# Nanobody design against bleomycin resistance protein

Target, a bacterial bleomycin resistance protein: MPTLKAAIPILPTDDMDKALAFYTERLGFTEKFRDNEKAPKYVGIERDGIELHLVEVTPAKTAKLVASQTMCRFPVDDVDALYKEFNKHKDVIHPNGKLATKPWGTREFGVLDPAGVCLTFFVLS

Starting nanobody (VHH), numbered sequentially along the chain: DVQLQASGGGSVQAGGSLRLSCVASQNIDDFYLLGWYRQVPGSQRERVALIGSKRIHYAGSVEGRFTISRDNAKNSIYLQMNNLKPEDSAVYYCRALRNGDYWGQGTQVTVSS

Folding the sequences together gives this model.
């Protein structure tokens, strides 16, 4: 029987240098591939077997609009440990997304990437 | 607020060398992107060299000729430019990124044949 293996979100950016630096330097992703060595417009990144793609969108206003309406939720093994890792840098955790246990049954925290994509990391509690 | 002051530009004949400097008004230890870009009039700024905590990236056109480095004690990044070519002529800008996106004022590099 055929099975689906994964879904790979494609996230917009107006500045690939900024996006790549953020995901690799702050969120611990590694670059998997790029479409063009000199001026990449499409890049694959991976962490812990979770693959994401980044796509350059122009103009910058369009990229930010799409990003502001884009949300990804990541179930994780240990949300407290991941929060501690990301909180080593002041510019990662969203001020309104600090780690908390929510009344609807999750323990979670939130990150905005440089384009405005909302990333939520959680466990069911 | 972070101020970046770029310097070290000038005129040089092809094959020559220049060293650009960029001094930040604050500690640079916790920036996730530091680098150099360049721009000729009428064109978009282009990436020249980026330095992160783990990796250095160069544009293909400058790889092997240019070297980016940092001195955290002096809050500075540098671009050593060797074997300069006329096509390297541009205004060079340093960039630093943290919770803000900061650019230096630029320094002109002119390479004559």
């Amino acid at each position: 029987m055929p099975t689906l293996k994964a879904a790979i979100p494609i996230l917009p950016t107006d500045d690939m240098d900024k996006a790549l630096a953020f995901y690799t330097e702050r969120l611990g992703f590694t670059e998997k591939f790029r479409d063009n060595e000199k001026a990449p417009k499409y890049v694959g990144i991976e962490r812990d077997g979770i693959e994401l793609h980044l796509v350059e969108v122009t103009p910058a206003k369009t990229a930010k609009l799409v990003a502001s309406q884009t949300m990804c939720r990541f179930p994780v093994d240990d949300v407290d440990a991941l929060y501690k890792e990301f909180n080593k840098h002041k510019d990662v955790i969203h001020p309104n997304g600090k780690l908390a246990t929510k009344p609807w049954g999750t323990r979670e925290f939130g990150v905005l990437d440089p384009a405005g994509v909302c990333l939520t990391f959680f466990v069911l509690s | 607020d972070v101020q970046l002051q770029a310097s070290g530009g000038g005129s040089v004949q092809a094959g020559g060398s220049l060293r650009l400097s960029c001094v930040a008004s604050q500690n640079i230890d916790d920036f996730y992107l530091l680098g150099w870009y360049r721009q000729v009039p009428g064109s978009q700024r282009e990436r020249v060299a980026l330095i992160g905590s783990k990796r250095i990236h160069y544009a293909g056109s400058v790889e092997g000729r240019f070297t980016i480095s940092r001195d955290n004690a002096k809050n500075s990044i540098y671009l050593q430019m060797n074997n300069l070519k006329p096509e390297d002529s541009a205004v060079y800008y340093c960039r630093a990124l943290r919770n803000g996106d900061y650019w230096g004022q630029g320094t002109q590099v002119t390479v004559s044949s």

All structures here are computed rather than measured, so every effect on binding is a prediction.

## CDR2 facing the target's E25 and E31

The first mutant is S53R. The binder's S53, in CDR2, hydrogen-bonds to the target's E25 through both backbone and side chain. There is reason to expect that S53R makes binding weaker. Arginine keeps only the backbone bond and forms no salt bridge, so the short hydroxyl probably suits this geometry better than a long side chain. The starting design remains the current lead.

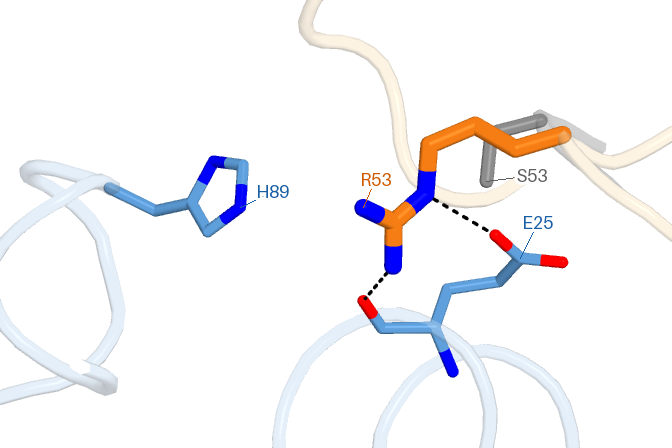
S53R near the target's E25 and H89, with the old side chain gray, the new one orange and target residues blue. Dashes in these pictures mark polar contacts in a single prediction; a bond that most other predictions lack is treated as absent in the text.

R55D reverses the charge of a CDR2 residue that only grazes the target's E31. The predicted binding is about unchanged relative to the current lead. D55 has no stable target contact, and the arginine seems to contribute little at this stage. The substitution is not carried forward.

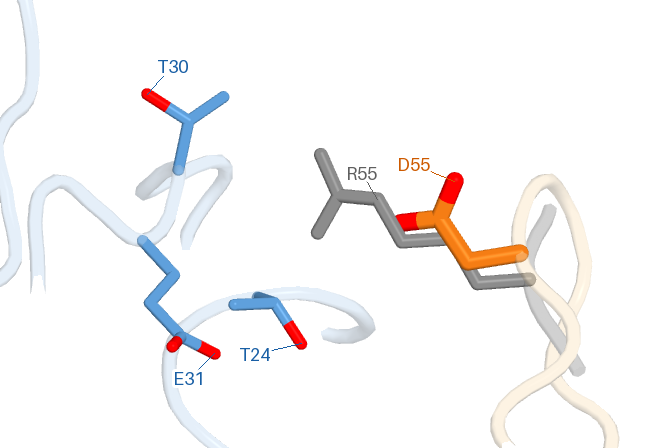
R55D with the target's T24, T30 and E31.

## The target's helix around D17 and K18

Y32H/L33F/R95N changes three binder residues. In CDR1, Y32 lies against the target's A21, F22, E25 and R26, and L33 against D17 and A21. In CDR3, R95 forms a salt bridge with the target's D15. This variant is predicted to lose much of its affinity and is dropped. It has no reliable modeled pose, and the loss cannot be assigned to any one substitution.

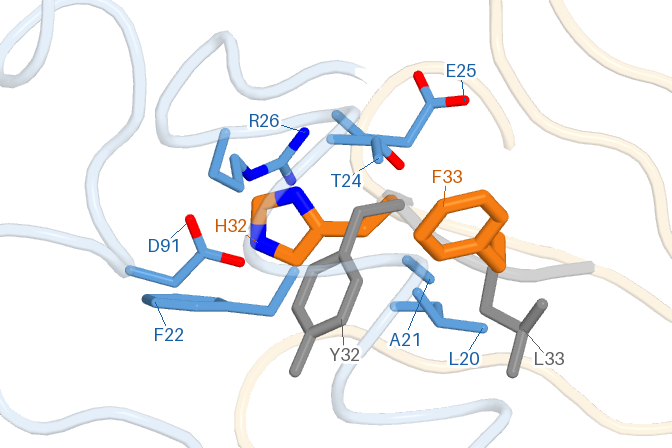
Y32H and L33F, with the variant laid onto the earlier design's pose, beside the target's L20, A21, F22, T24, E25, R26 and D91.

L97M replaces a CDR3 leucine that rests on the target's K18. The substitution severely compromises predicted affinity and is not kept. Methionine still lies against K18, while the binder's framework residue R47 stops packing against the target's D17. These small changes do not explain so large a drop.

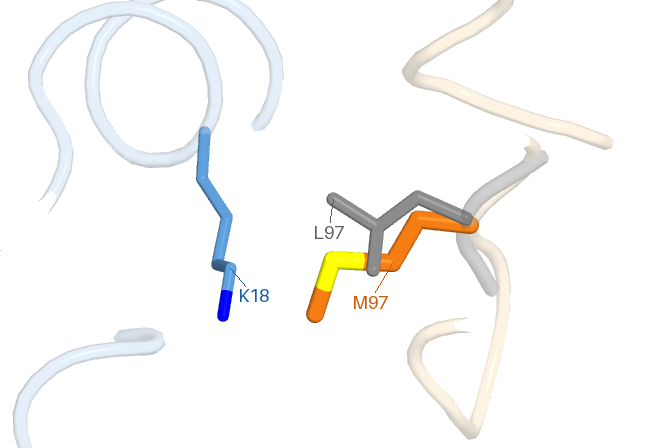
L97M beside the target's K18.

L50H puts an imidazole in place of a CDR2 leucine that sits against the target's D17. It is a predicted loss for binding, so leucine stays. Histidine covers D17 too but gains no hydrogen bond, and the binder's R47 moves close to the like-charged R34 of the target. A polar ring may be poorly compensated in this spot.

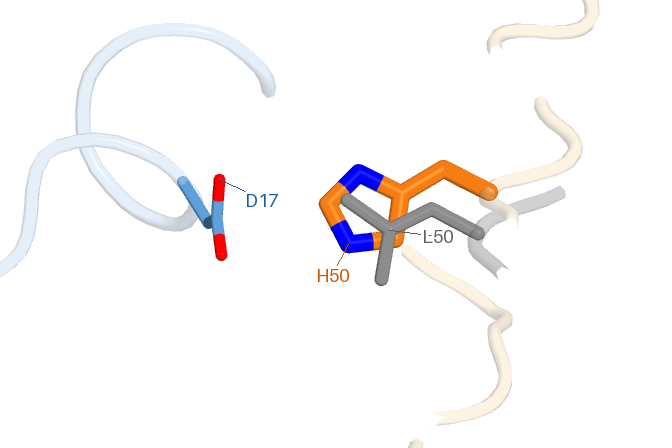
L50H beside the target's D17.

L97W returns to the leucine on the target's K18, this time with a bulky aromatic ring. There is reason to expect that it makes binding much weaker, and it is discarded. No dependable pose emerges. Together with L97M, this suggests that the site depends on leucine's shape as well as its hydrophobicity.

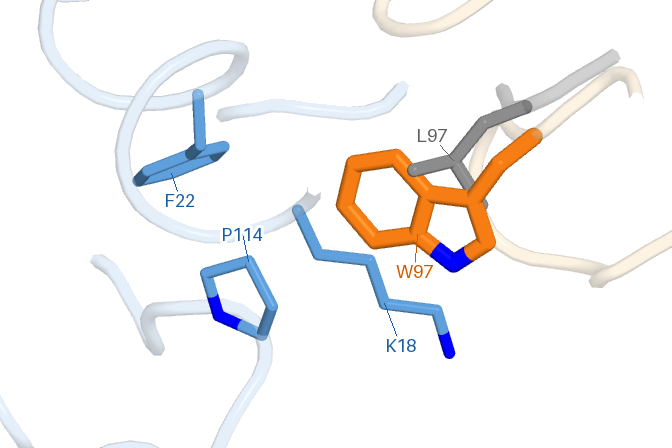
L97W with the target's K18, F22 and P114.

## CDR2 and the CDR1 tyrosine

H57Q changes a CDR2 histidine that has no lasting contact with the target. Predicted binding improves relative to the current lead. Q57 hydrogen-bonds to the target's R34, probably because its flexible amide can present an acceptor to the guanidinium. That appears to outweigh the binder's R47 drawing near R34 and losing its packing on the target's D17. H57Q becomes the current lead.

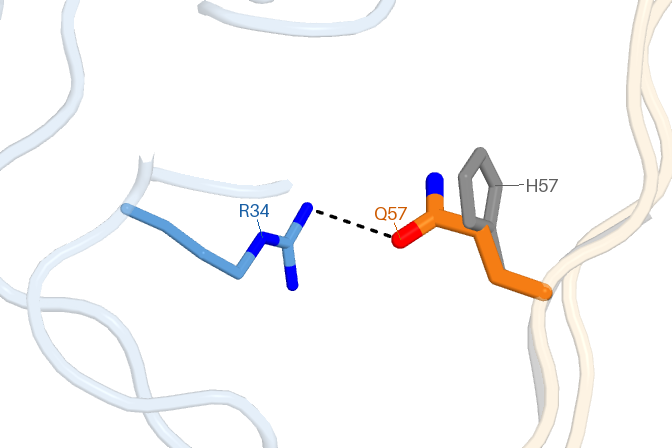
H57Q beside the target's R34.

Y32L/L50P/N99S alters the tyrosine on the target's A21, F22, E25 and R26, the leucine on its D17, and a CDR3 asparagine against its D91. The variant is predicted to lose a great deal of affinity and is set aside. Its placement on the target is uncertain. Removing the aromatic ring or putting proline into a strand could each be costly, but this mutant does not separate them.

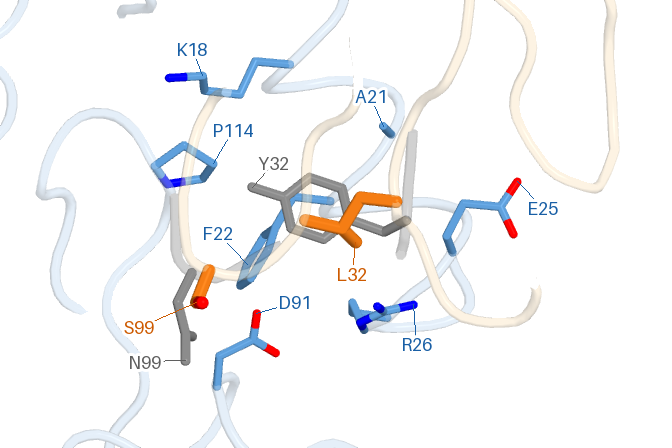
Y32L and N99S with the target's K18, A21, F22, E25, R26, D91 and P114.

Y32V changes only the tyrosine that spans the target's A21, F22, E25 and R26. It sharply compromises predicted affinity, and tyrosine is retained. Valine reaches A21 and R26 but loses F22 and E25. The broad ring seems necessary to cover this face of the helix, which also fits both earlier mutants that replace it.

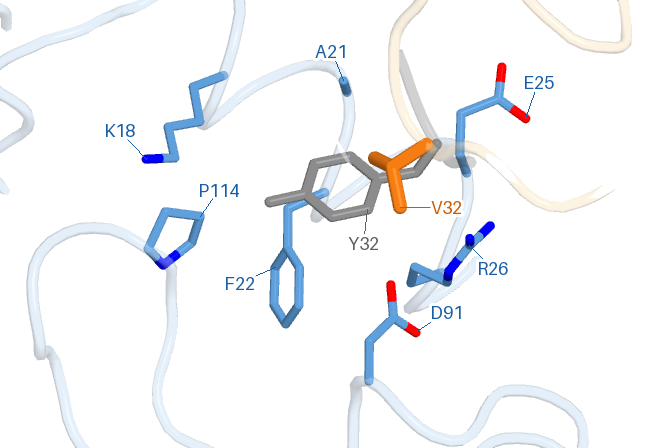
Y32V with the target's K18, A21, F22, E25, R26, D91 and P114.

G52T adds a side chain to a CDR2 glycine that only brushes the target's E25. It is a predicted gain for binding. T52 packs against E25 and hydrogen-bonds to it, as suits a small hydroxyl-bearing residue beside a carboxylate. Elsewhere, the binder's K54 and Q57 bond to the target backbone at T24 and E37 respectively, and its framework residue E63 pairs with the target's K38. Threonine may help seat the whole loop. The current lead is now G52T/H57Q.

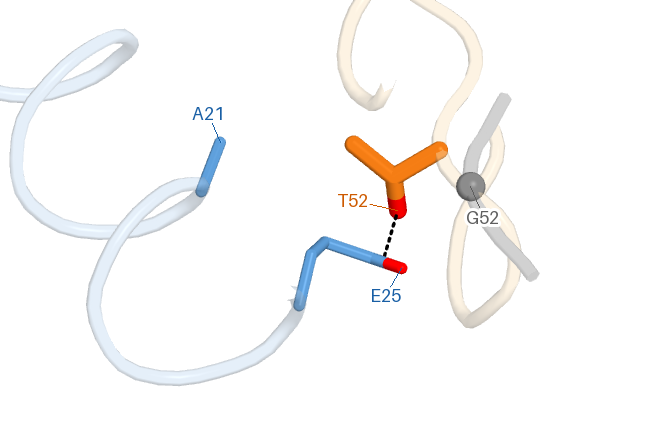
G52T with the target's A21 and E25.

Y32D/Q57Y/R95Q replaces the tyrosine on the target's helix, the glutamine bonded to the target's R34 and E37 backbone, and the arginine paired with the target's D15. There is reason to expect far weaker binding, and the current lead stands. The model gives no trustworthy pose. Losing the Y32 ring is a plausible contributor, given Y32V, but the effects are not separable here.

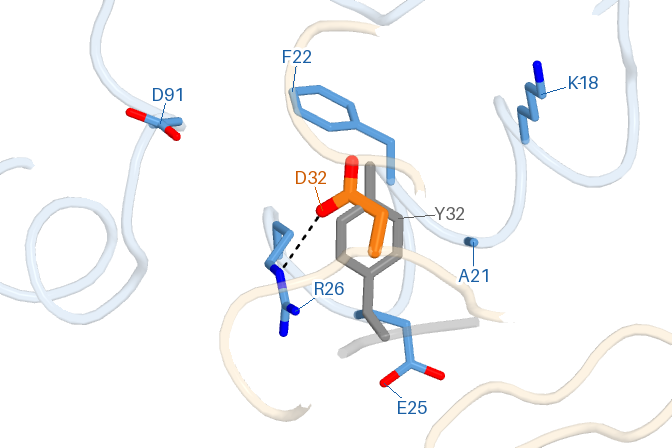
Y32D with the target's K18, A21, F22, E25, R26 and D91.

S53Q tries an amide in place of the serine that bonds to the target's E25 through backbone and hydroxyl. Predicted binding is greatly weakened relative to the current lead, so serine stays. Like arginine, glutamine keeps only the backbone bond. The binder's Q57 also loses the target's E37 backbone, and E63 loses the target's K38. Both replacements suggest that longer side chains cannot reproduce serine's short-range bond.

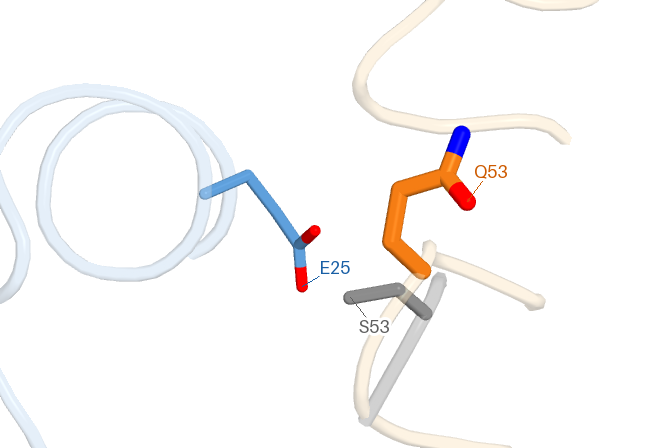
S53Q beside the target's E25.

## Polar contacts of CDR3 and CDR2

D101Q neutralizes a CDR3 aspartate that packs and forms a salt bridge with the target's K18, while lying near the like-charged D15. The variant is predicted to lose affinity and is not kept. Q101 makes only marginal contact with either residue. The salt bridge is apparently worth more than relief from the neighboring negative charge.

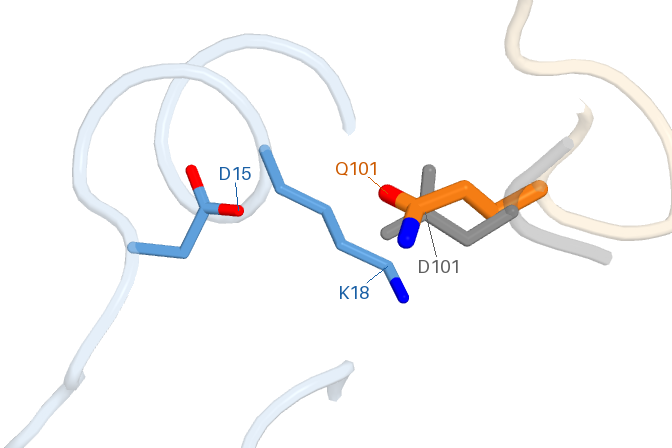
D101Q with the target's D15 and K18.

Q57Y, now on its own, replaces the glutamine bonded to the target's R34 and E37 backbone. It heavily compromises predicted affinity and is dropped. Tyrosine bonds to the target backbone at E37 and K38 and rests against K38, but the R34 bond is gone. Neither histidine nor tyrosine makes that bond, which suggests that it matters more than the added contacts.

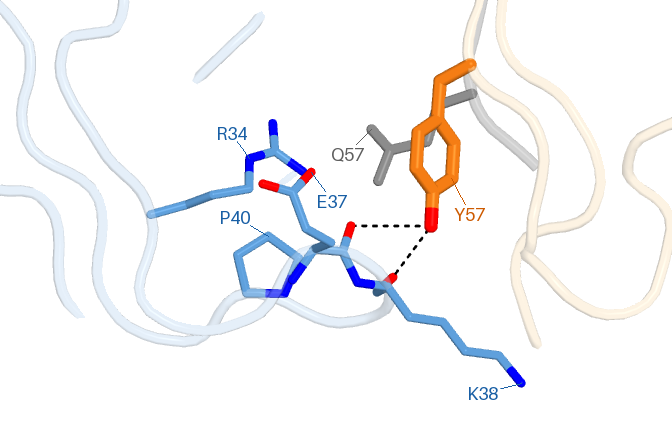
Q57Y with the target's R34, E37, K38 and P40.

T52K places a positive charge where threonine packs against and bonds to the target's E25. It is a large predicted loss for binding, and threonine stays. Lysine lies against the target's A21 and E25 with no hydrogen bond or salt bridge. The binder's K54 loses the target's T24 backbone, and R55 loses a salt bridge it has by now formed with the target's E31. The long side chain probably unsettles CDR2.

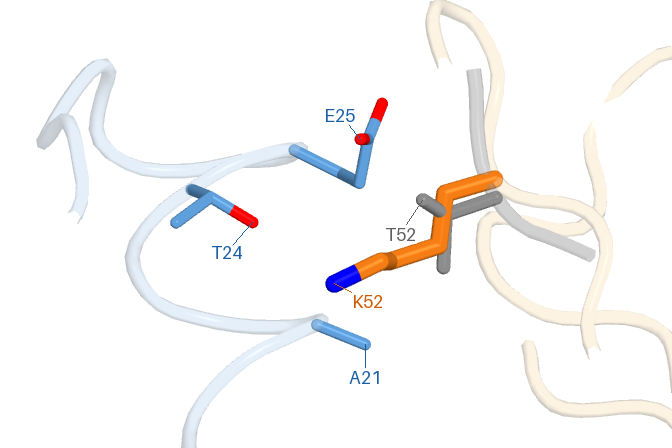
T52K with the target's A21, T24 and E25.

## CDR3 and CDR1 against the target's helix and loops

L97D offers a carboxylate in place of the leucine resting on the target's K18. There is reason to expect that it makes binding much weaker, so it is not adopted. D97 does form a salt bridge with K18, but the binder's D101 stops packing on that lysine. The two aspartates may compete. With methionine and tryptophan also faring badly, leucine's fit against the lysine's aliphatic stem seems hard to replace.

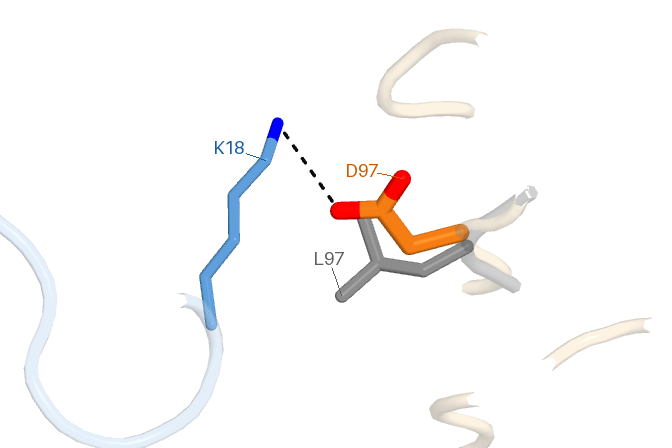
L97D beside the target's K18.

R95Y removes the arginine that pairs with the target's D15 and sits near the like-charged K18. Predicted binding falls far below that of the current lead, and arginine is kept. Tyrosine only skims K18 and loses the D15 bridge. The binder also loses the bonds from Y37 to the target's D17, from R47 to the K38 backbone and from R55 to E31. R95 may therefore help orient the whole nanobody.

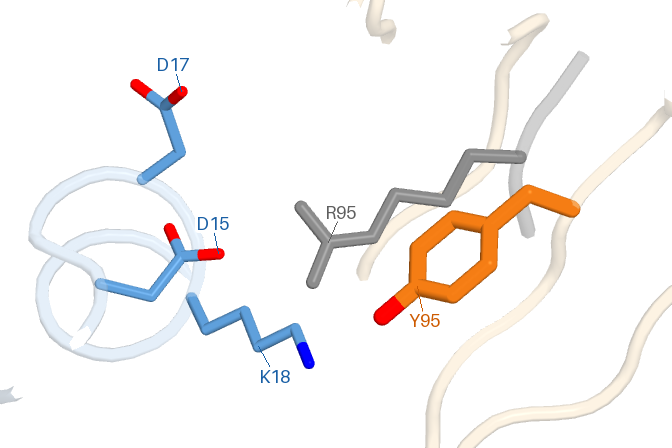
R95Y with the target's D15, D17 and K18.

L33I moves the branch point of a CDR1 side chain lying on the target's D17 and A21. The variant is predicted to lose much of its affinity and is discarded. Isoleucine keeps both contacts, but the neighboring Y32 leaves the target's A21 and F22 and bonds to its H89. The binder's S53 also loses its backbone bond to the target's E25. Branching next to the backbone probably shifts the tyrosine out of place.

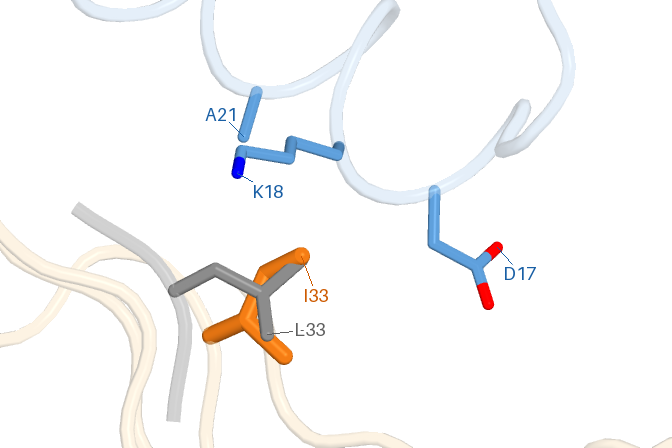
L33I with the target's D17, K18 and A21.

I28L/R98G/N99S combines changes in CDR1 and CDR3. I28 has no persistent target contact, R98 lightly touches the target's R26 and D91, and N99 packs against D91. The combination boosts predicted affinity and becomes the current lead. L28 still makes no stable contact and G98 only grazes D91, while S99 keeps the packing and adds a hydrogen bond to D91 through its own backbone. Glycine may let the loop settle there, or removing a positive charge near R26 may help, but no single substitution can be credited.

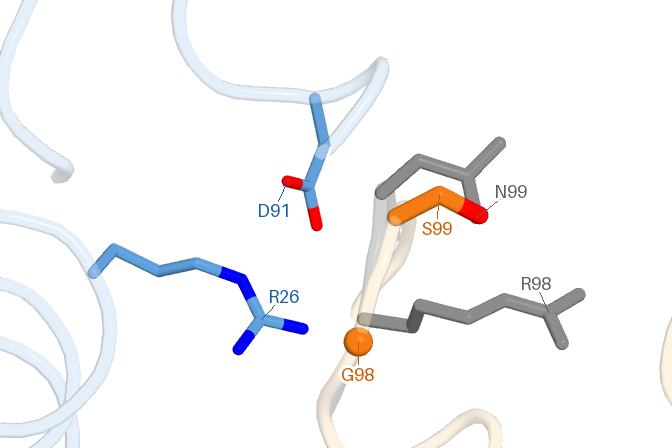
N99S and R98G with the target's R26 and D91.

## The assembled interface

The best design overall is I28L/G52T/H57Q/R98G/N99S. It is predicted to bind far better than the starting nanobody, and its interface is modeled with confidence.

Final sequence: DVQLQASGGGSVQAGGSLRLSCVASQNLDDFYLLGWYRQVPGSQRERVALITSKRIQYAGSVEGRFTISRDNAKNSIYLQMNNLKPEDSAVYYCRALGSGDYWGQGTQVTVSS

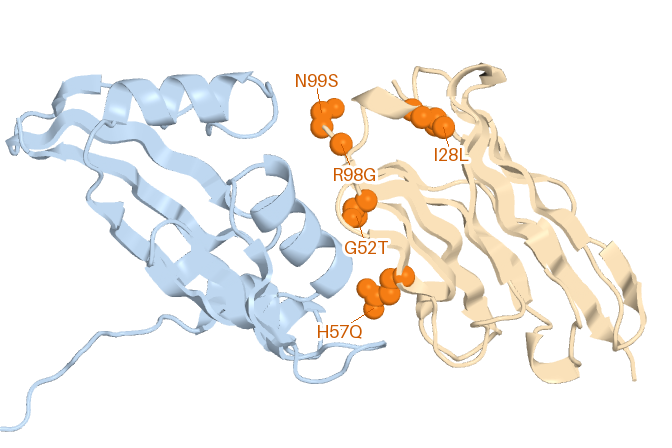
The whole final complex, with the target pale blue, the binder pale orange and side chains that differ from the start as orange spheres.

## What the target wants

On the target's helix from D17 to R26, the predictions favor closely fitted packing: tyrosine at binder position 32 and leucines at 33, 50 and 97. Even conservative changes such as L33I and L97M are costly in the models.

The target's E25 favors short hydroxyl side chains at binder positions 52 and 53, and its R34 favors the glutamine amide at 57. The target's D15 and K18 are best met by R95 and D101, despite the like charges nearby. Framework residues contribute too, with Y37 and R47 holding the target's D17 and E63 pairing with its K38. R55 bridges the target's E31 and E37 in the final model, though its importance there is untested. G98 and S99, near the target's D91, are supported only as a set with L28.

The predictions argue against shrinking Y32, lengthening the side chains at 52 and 53, placing a ring at 57, or removing the charges at 95 and 101. They also argue against choosing a residue by charge alone, since S53R, T52K and L97D each offer an opposite charge to a nearby target residue and each lowers predicted affinity. The favored changes add hydrogen bonds from positions with little or no prior polar contact and leave the packing on the helix largely intact.